User: The target is a transposase from Streptomycetaceae, with this sequence: MAVEFVGIDPNTDRDHCPTVWADAEAQEILLQGWKPSPETQTECEGSSPANGPVPDSEAIVRIPARMIPMIREACDAVERAQLR

The starting binder is a nanobody, numbered sequentially along its chain: QVQLVESGGGLVQAGGSLRLSCAASGFTSEIKFMHWYRQAPGKEREWVAAISRKSGYTHYADSVKGRFTISRDNAKNTVYLQMNSLKPEDTAVYYCNVQTVDSSRRFGEYWGQGTQVTVSS

Folding the sequences together gives this model.
Amino acid sequence: MAVEFVGIDPNTDRDHCPTVWADAEAQEILLQGWKPSPETQTECEGSSPANGPVPDSEAIVRIPARMIPMIREACDAVERAQLR
Amino acid sequence: QVQLVESGGGLVQAGGSLRLSCAASGFTSEIKFMHWYRQAPGKEREWVAAISRKSGYTHYADSVKGRFTISRDNAKNTVYLQMNSLKPEDTAVYYCNVQTVDSSRRFGEYWGQGTQVTVSS
């Protein structure tokens, strides 16, 4: 089952385009976002109950609040697929 | 033929209200998200508000939050912007933007021609 596009940053500049997808088969949300500053990375790692720093296989991304409607629709799409 | 037609702009005194409309017609792809943008003279276009067509989820730019309300009428494929407590800095051309996904999962994005809002004093 293919990854389904849900929404892209409501954009005045396409070079900086956070994006959200739904993968209903995998039961996942996929996010493209901006890389955080090292300071933000450190703050997130310091406040997380997870062990150690973020590993190379994982990432923190920044998503602007204007993407909230799209993230919510992606969440709904994954949840609807679960109920089937 | 795809069209987005904005209306409802005009001249209004500070503290007043206007209601903008954007009628979408001719779309064969599914409309997913509808937005308002604005552009003041000499400035870059800025995002104002978004609404999801299906669930009606909304978000607003900080500069308009609490004063502007985005809404939609899915039966008419129309999006609205209720603008209250208008300020001179709200003076701009307001643009409707619609984002679609077709049956082949391809993204489409469409812009209206804009409607002028002028807030005096």

Reply: The structures and binding effects are all predictions rather than measurements, so they may be mistaken.

User: In the first trial, is binding gained or reduced with lysine 54 to tyrosine and arginine 105 to valine in the binder?

Reply: Reduced, according to the prediction. In CDR2, Lys54 sits near the target's like-charged Arg80, while Tyr54 only grazes its Glu73. In CDR3, position 105 trades faint contact with target Ala2 and Val3 for faint contact with Phe5. A likely repulsion disappears and hydrogen bonds form elsewhere, so the contacts don't explain the loss.

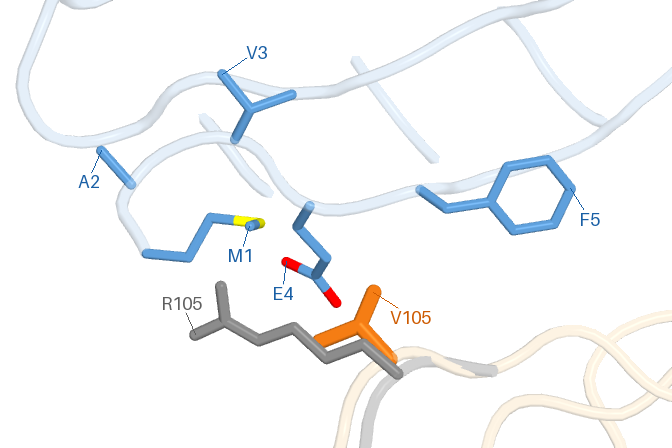
Arginine 105 to valine beside target Met1 through Phe5, with the old side chain gray, the new one orange and target residues blue. These views use one predicted model apiece and draw its polar contacts as dashes; only those that persist from model to model count as bonds in the text.

User: Evaluate tyrosine 57 to isoleucine with threonine 58 to leucine against the parent, the best design so far.

Reply: It probably underperforms the parent by a wide margin. In CDR2, Tyr57 lies against the target's helical Pro69, Arg72, Glu73 and Asp76 and hydrogen-bonds to Asp76, while its neighbor Thr58 just brushes Pro69. The variant has no reliable modelled placement. Losing the broad ring and its hydroxyl is a plausible cause, though either replacement could contribute.

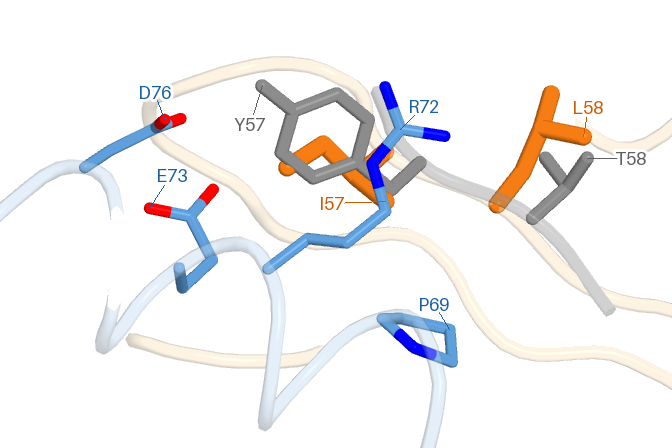
Tyrosine 57 to isoleucine and threonine 58 to leucine, with target Pro69, Arg72, Glu73 and Asp76.

User: I only have budget for variants that improve binding. Does tyrosine 57 to isoleucine with phenylalanine 107 to glutamine qualify?

Reply: It doesn't; predicted binding drops sharply. The parent's Phe107, in CDR3, rests against target Phe5, Ile8 and Arg14, while Tyr57 covers the helix. Removing rings from both patches may leave too little complementary surface, and no dependable bound arrangement emerges.

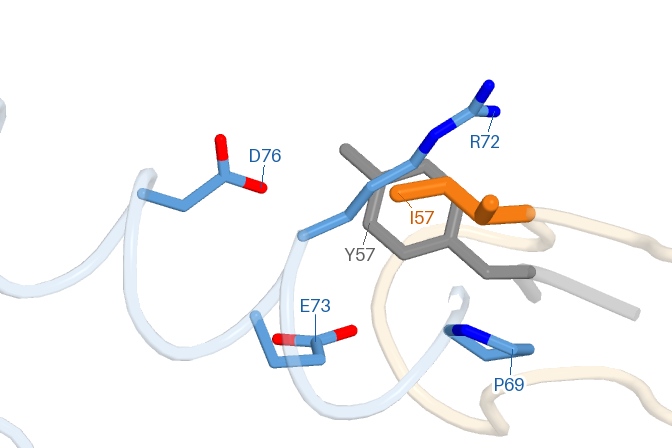
Tyrosine 57 to isoleucine, with target Pro69, Arg72, Glu73 and Asp76.

User: Is binding gained or reduced with serine 55 to tyrosine and phenylalanine 107 to isoleucine?

Reply: Greatly reduced, in the prediction. Ser55 in CDR2 hydrogen-bonds to target Glu73 through both backbone and side chain. Tyrosine may be too bulky there, and isoleucine may fit target Phe5 and Ile8 less well than a flat ring. The variant's placement is too uncertain to check either idea.

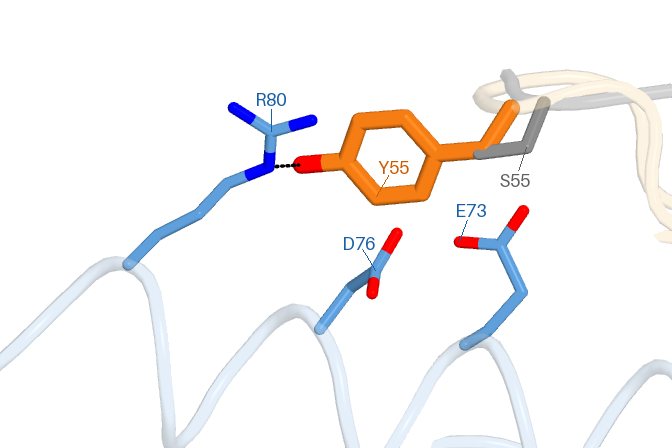
Serine 55 to tyrosine, with target Glu73, Asp76 and Arg80.

User: Evaluate glutamate 109 to tyrosine against the parent.

Reply: It probably matches the parent, which stays. This CDR3 position gives up a salt bridge with target Arg14 for a hydrogen bond to the backbone of target Pro10. Binder Gln99 also gains one to the backbone of target Ile8, so gains and losses may cancel.

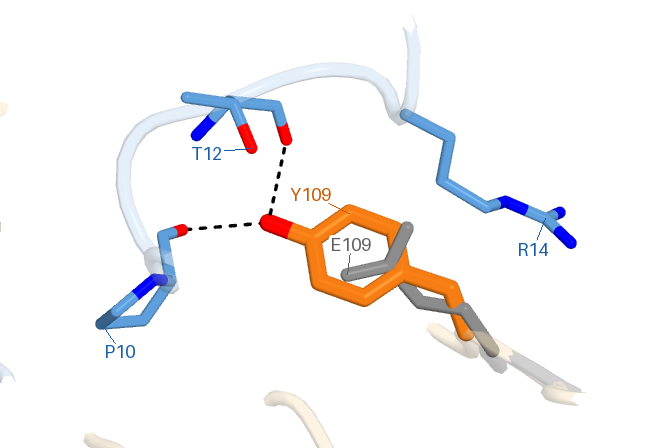
Glutamate 109 to tyrosine, with target Pro10, Thr12 and Arg14.

User: Does phenylalanine 107 to tyrosine with glutamate 109 to aspartate qualify for my budget?

Reply: It qualifies; predicted binding goes up, and this becomes the parent. Tyr107 keeps a ring against target Phe5 and Ile8, and the shorter Asp109 only skims target Pro10. Both positions lose contact with target Arg14, but binder Gln99 now meets Pro10 and hydrogen-bonds to the Ile8 backbone. A closer fit along this stretch may outweigh the salt bridge, though neither replacement can be credited alone.

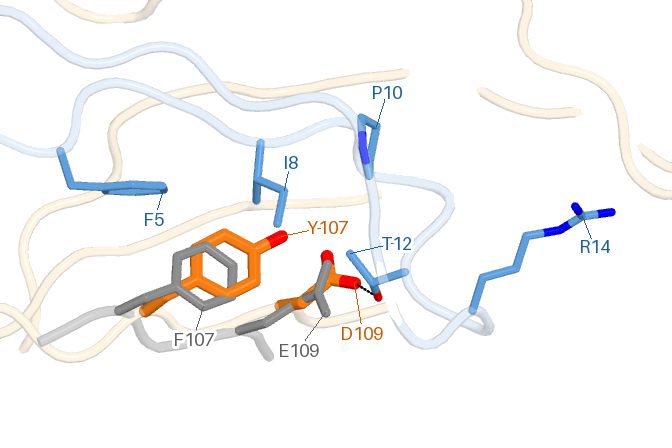
Phenylalanine 107 to tyrosine and glutamate 109 to aspartate, with target Phe5, Ile8, Pro10 and Arg14.

User: Is binding gained or reduced with lysine 54 to aspartate and tyrosine 57 to glutamine?

Reply: Predicted binding is heavily reduced. Aspartate could in principle attract target Arg80, but flexible glutamine lacks the ring that Tyr57 lays along the helix. That loss may dominate, although the complex is too uncertain to show new contacts.

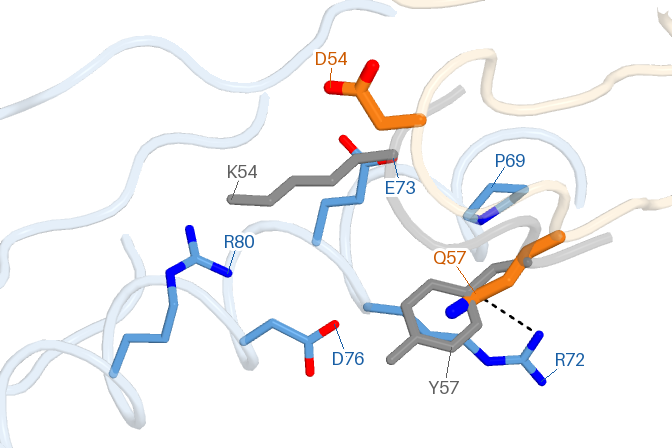
Lysine 54 to aspartate and tyrosine 57 to glutamine, with target Pro69, Arg72, Glu73, Asp76 and Arg80.

User: How does phenylalanine 33 to leucine with serine 55 to aspartate compare with the parent?

Reply: It probably falls far short. Phe33 in CDR1 spans the target's strand residue Val6 and helical Pro69, Met70 and Glu73. Leucine offers less surface, and Asp55 would put negative charge beside target Glu73. Either could explain why the variant finds no convincing position on the target.

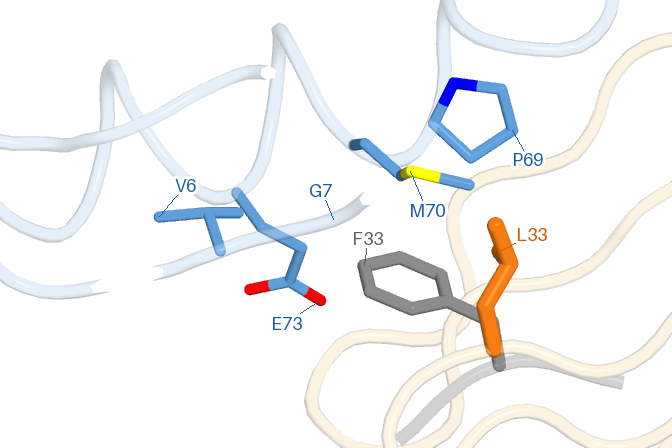
Phenylalanine 33 to leucine, with target Val6, Pro69, Met70 and Glu73.

User: Does arginine 105 to glycine with aspartate 109 to serine earn a place in my budget?

Reply: It does; computed binding rises, and both replacements carry forward. Arg105 and Asp109 only graze target Glu4 and Pro10, respectively, and their successors make no lasting contact. However, binder framework residue Tyr37 now touches and hydrogen-bonds to target Asn11. The benefit may be indirect, with smaller, uncharged residues letting the interface settle.

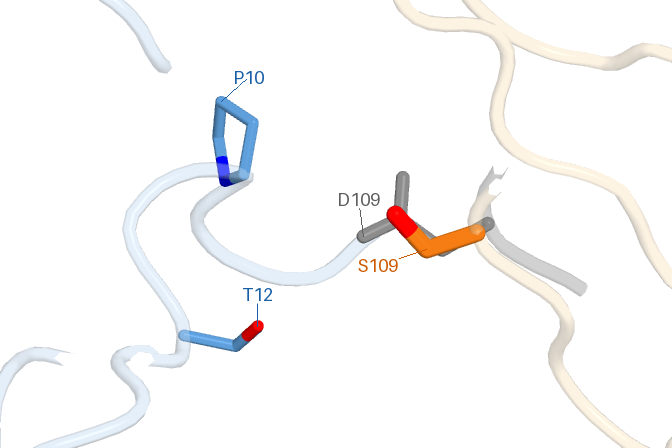
Aspartate 109 to serine, with target Pro10 and Thr12.

User: Is binding gained or reduced with phenylalanine 33 to asparagine and tyrosine 107 to phenylalanine?

Reply: Sharply reduced, as modelled, with no trustworthy bound structure. Phenylalanine at 107 already fits target Phe5 and Ile8 in the starting design, so suspicion falls on Asn33, which is small and polar for the greasy patch of target Val6, Pro69 and Met70. This trial doesn't isolate it, though.

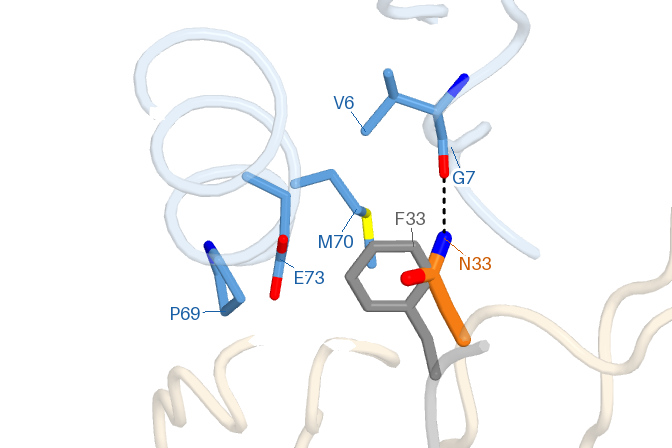
Phenylalanine 33 to asparagine, with target Val6, Pro69, Met70 and Glu73.

User: Evaluate lysine 54 to arginine with tyrosine 57 to arginine against the parent.

Reply: It probably does far worse. Arg54 retains the positive charge that sits near target Arg80. Arg57 might pair with target Glu73 or Asp76, but it would also approach Arg72, and it lacks an aromatic ring. These remain inferences, since the binder can't be placed reliably.

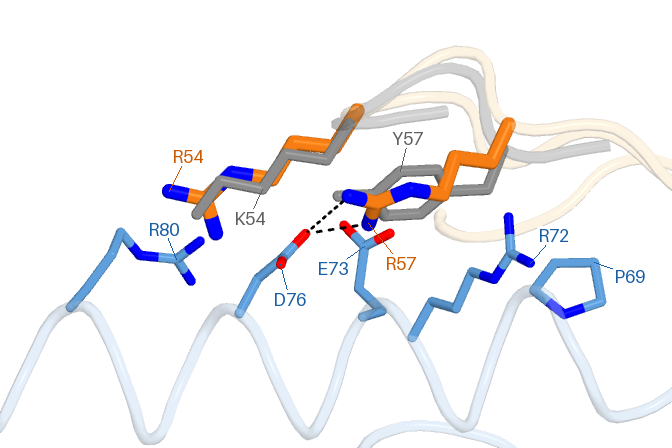
Lysine 54 to arginine and tyrosine 57 to arginine, with target Pro69, Arg72, Glu73, Asp76 and Arg80.

User: With funds only for improvements, does phenylalanine 33 to valine plus histidine 59 to glutamate qualify?

Reply: It doesn't; expected binding falls steeply. Val33 keeps target Met70 but loses Val6, Pro69 and Glu73. In CDR2, His59 touches target Ala65, Ile68 and Pro69, whereas Glu59 misses Ile68. Binder Tyr37 also loses its hydrogen bond to target Asn11. A new salt bridge from binder Lys32 to target Glu4 apparently can't compensate.

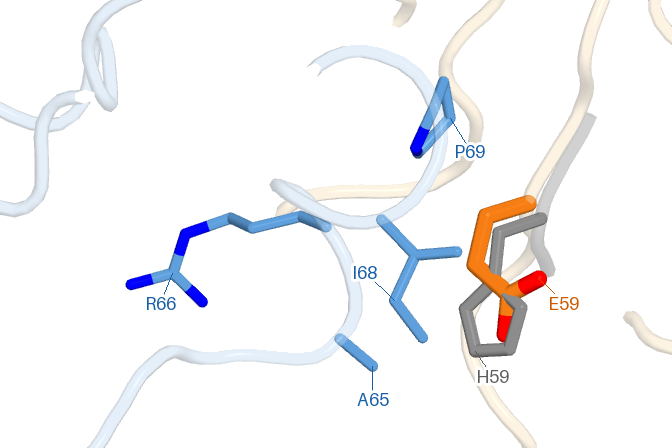
Histidine 59 to glutamate, with target Ala65, Arg66, Ile68 and Pro69.

User: Is binding gained or reduced with asparagine 97 to phenylalanine?

Reply: Gained, by prediction, making this the parent. Asn97 in CDR3 hardly reaches target Pro10, while Phe97 sits against it, and binder Tyr37 regains a hydrogen bond to that proline's backbone. This lone replacement earns the credit, probably because an aromatic face suits proline's nonpolar ring.

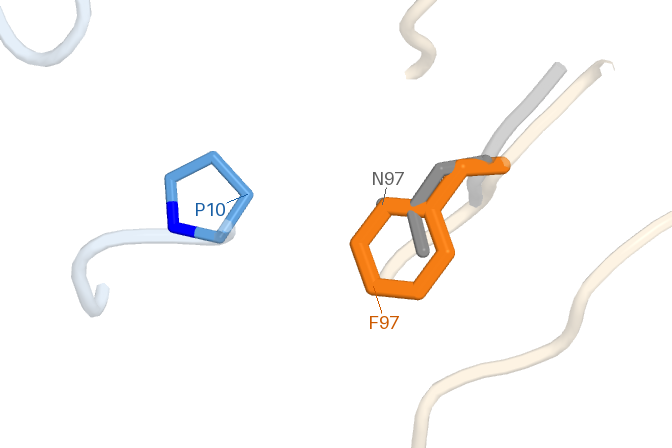
Asparagine 97 to phenylalanine, with target Pro10.

User: How does serine 52 to threonine with tyrosine 107 to phenylalanine compare with the parent?

Reply: It probably underperforms. In CDR2, Thr52 keeps serine's hydrogen bond to target Glu73 and adds contact with Pro69, while Phe107 retains target Phe5 and Ile8. Binder Phe33, however, loses target Pro69 and Glu73 and picks up Gly7. Threonine's extra methyl may displace that ring, though the missing hydroxyl at 107 could matter too.

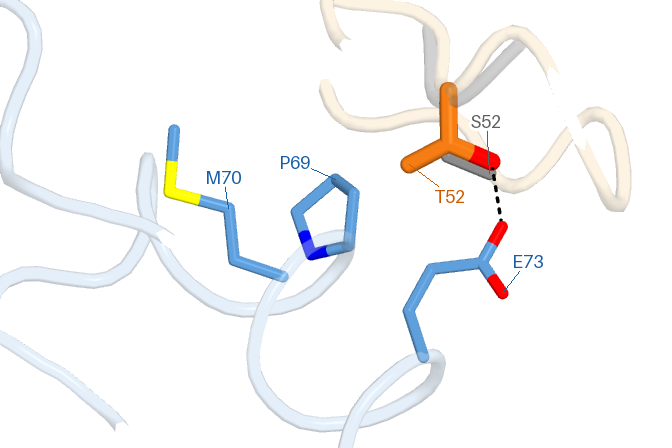
Serine 52 to threonine, with target Pro69, Met70 and Glu73.

User: Does phenylalanine 33 to threonine with histidine 59 to tryptophan qualify for my budget?

Reply: No; predicted binding goes far down. Trp59 keeps histidine's contacts and adds target Arg66, and binder Lys32 pairs with target Glu4. Yet Thr33 reaches only target Met70. As with valine, losing the ring between strand and helix seems the likelier cause.

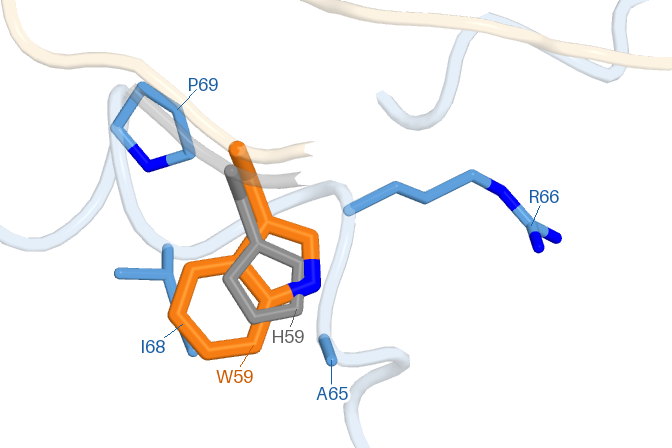
Histidine 59 to tryptophan, with target Ala65, Arg66, Ile68 and Pro69.

User: Is binding gained or reduced with tyrosine 57 to tryptophan?

Reply: Neither; predicted binding is about unchanged, so Tyr57 stays. Trp57 covers the same target residues, Pro69, Arg72, Glu73 and Asp76, and still hydrogen-bonds to Asp76. This suggests the site suits an aromatic side chain carrying a hydrogen-bond donor.

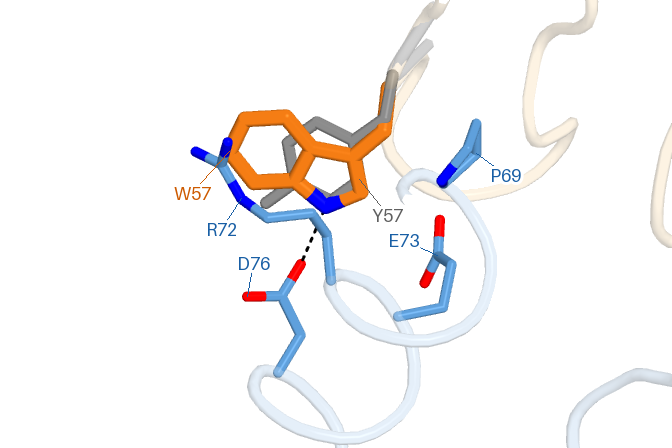
Tyrosine 57 to tryptophan, with target Pro69, Arg72, Glu73 and Asp76.

User: Which design is best overall, and what does this target want?

Reply: The best carries asparagine 97 to phenylalanine, arginine 105 to glycine, phenylalanine 107 to tyrosine and glutamate 109 to serine, the last by way of aspartate. It is predicted to bind far better than the start, with a confidently modelled interface.

Its sequence is: QVQLVESGGGLVQAGGSLRLSCAASGFTSEIKFMHWYRQAPGKEREWVAAISRKSGYTHYADSVKGRFTISRDNAKNTVYLQMNSLKPEDTAVYYCFVQTVDSSGRYGSYWGQGTQVTVSS

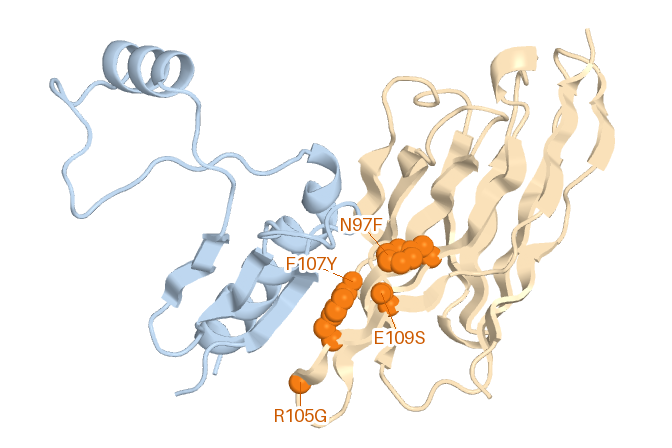
The final complex, with the target pale blue, the binder pale orange and side chains that differ from the start as orange spheres.

On the target's helical face, the predictions favor binder Phe33 bridging across to the strand, and tyrosine or tryptophan at 57 bonding to target Asp76. Small serines at 52 and 55 hold target Glu73, while His59 covers target Ala65, Ile68 and Pro69.

Along the strand and loop, they favor surrounding target Pro10 with the rings of binder His35, Tyr37 and Phe97. Binder Val101 and Tyr107 offer nonpolar surface to target Phe5, and Tyr107 and Gln99 engage target Ile8. Small, neutral residues do well together at binder positions 105 and 109, and the salt bridge to target Arg14 appears dispensable.

The predictions disfavor variants with nonaromatic residues at binder position 33 or 57, a bulky or acidic residue at 55, or branching at 52. Each of those changes comes paired with another replacement, so the warnings are firmest at 33 and 57, where large losses recur with different partners.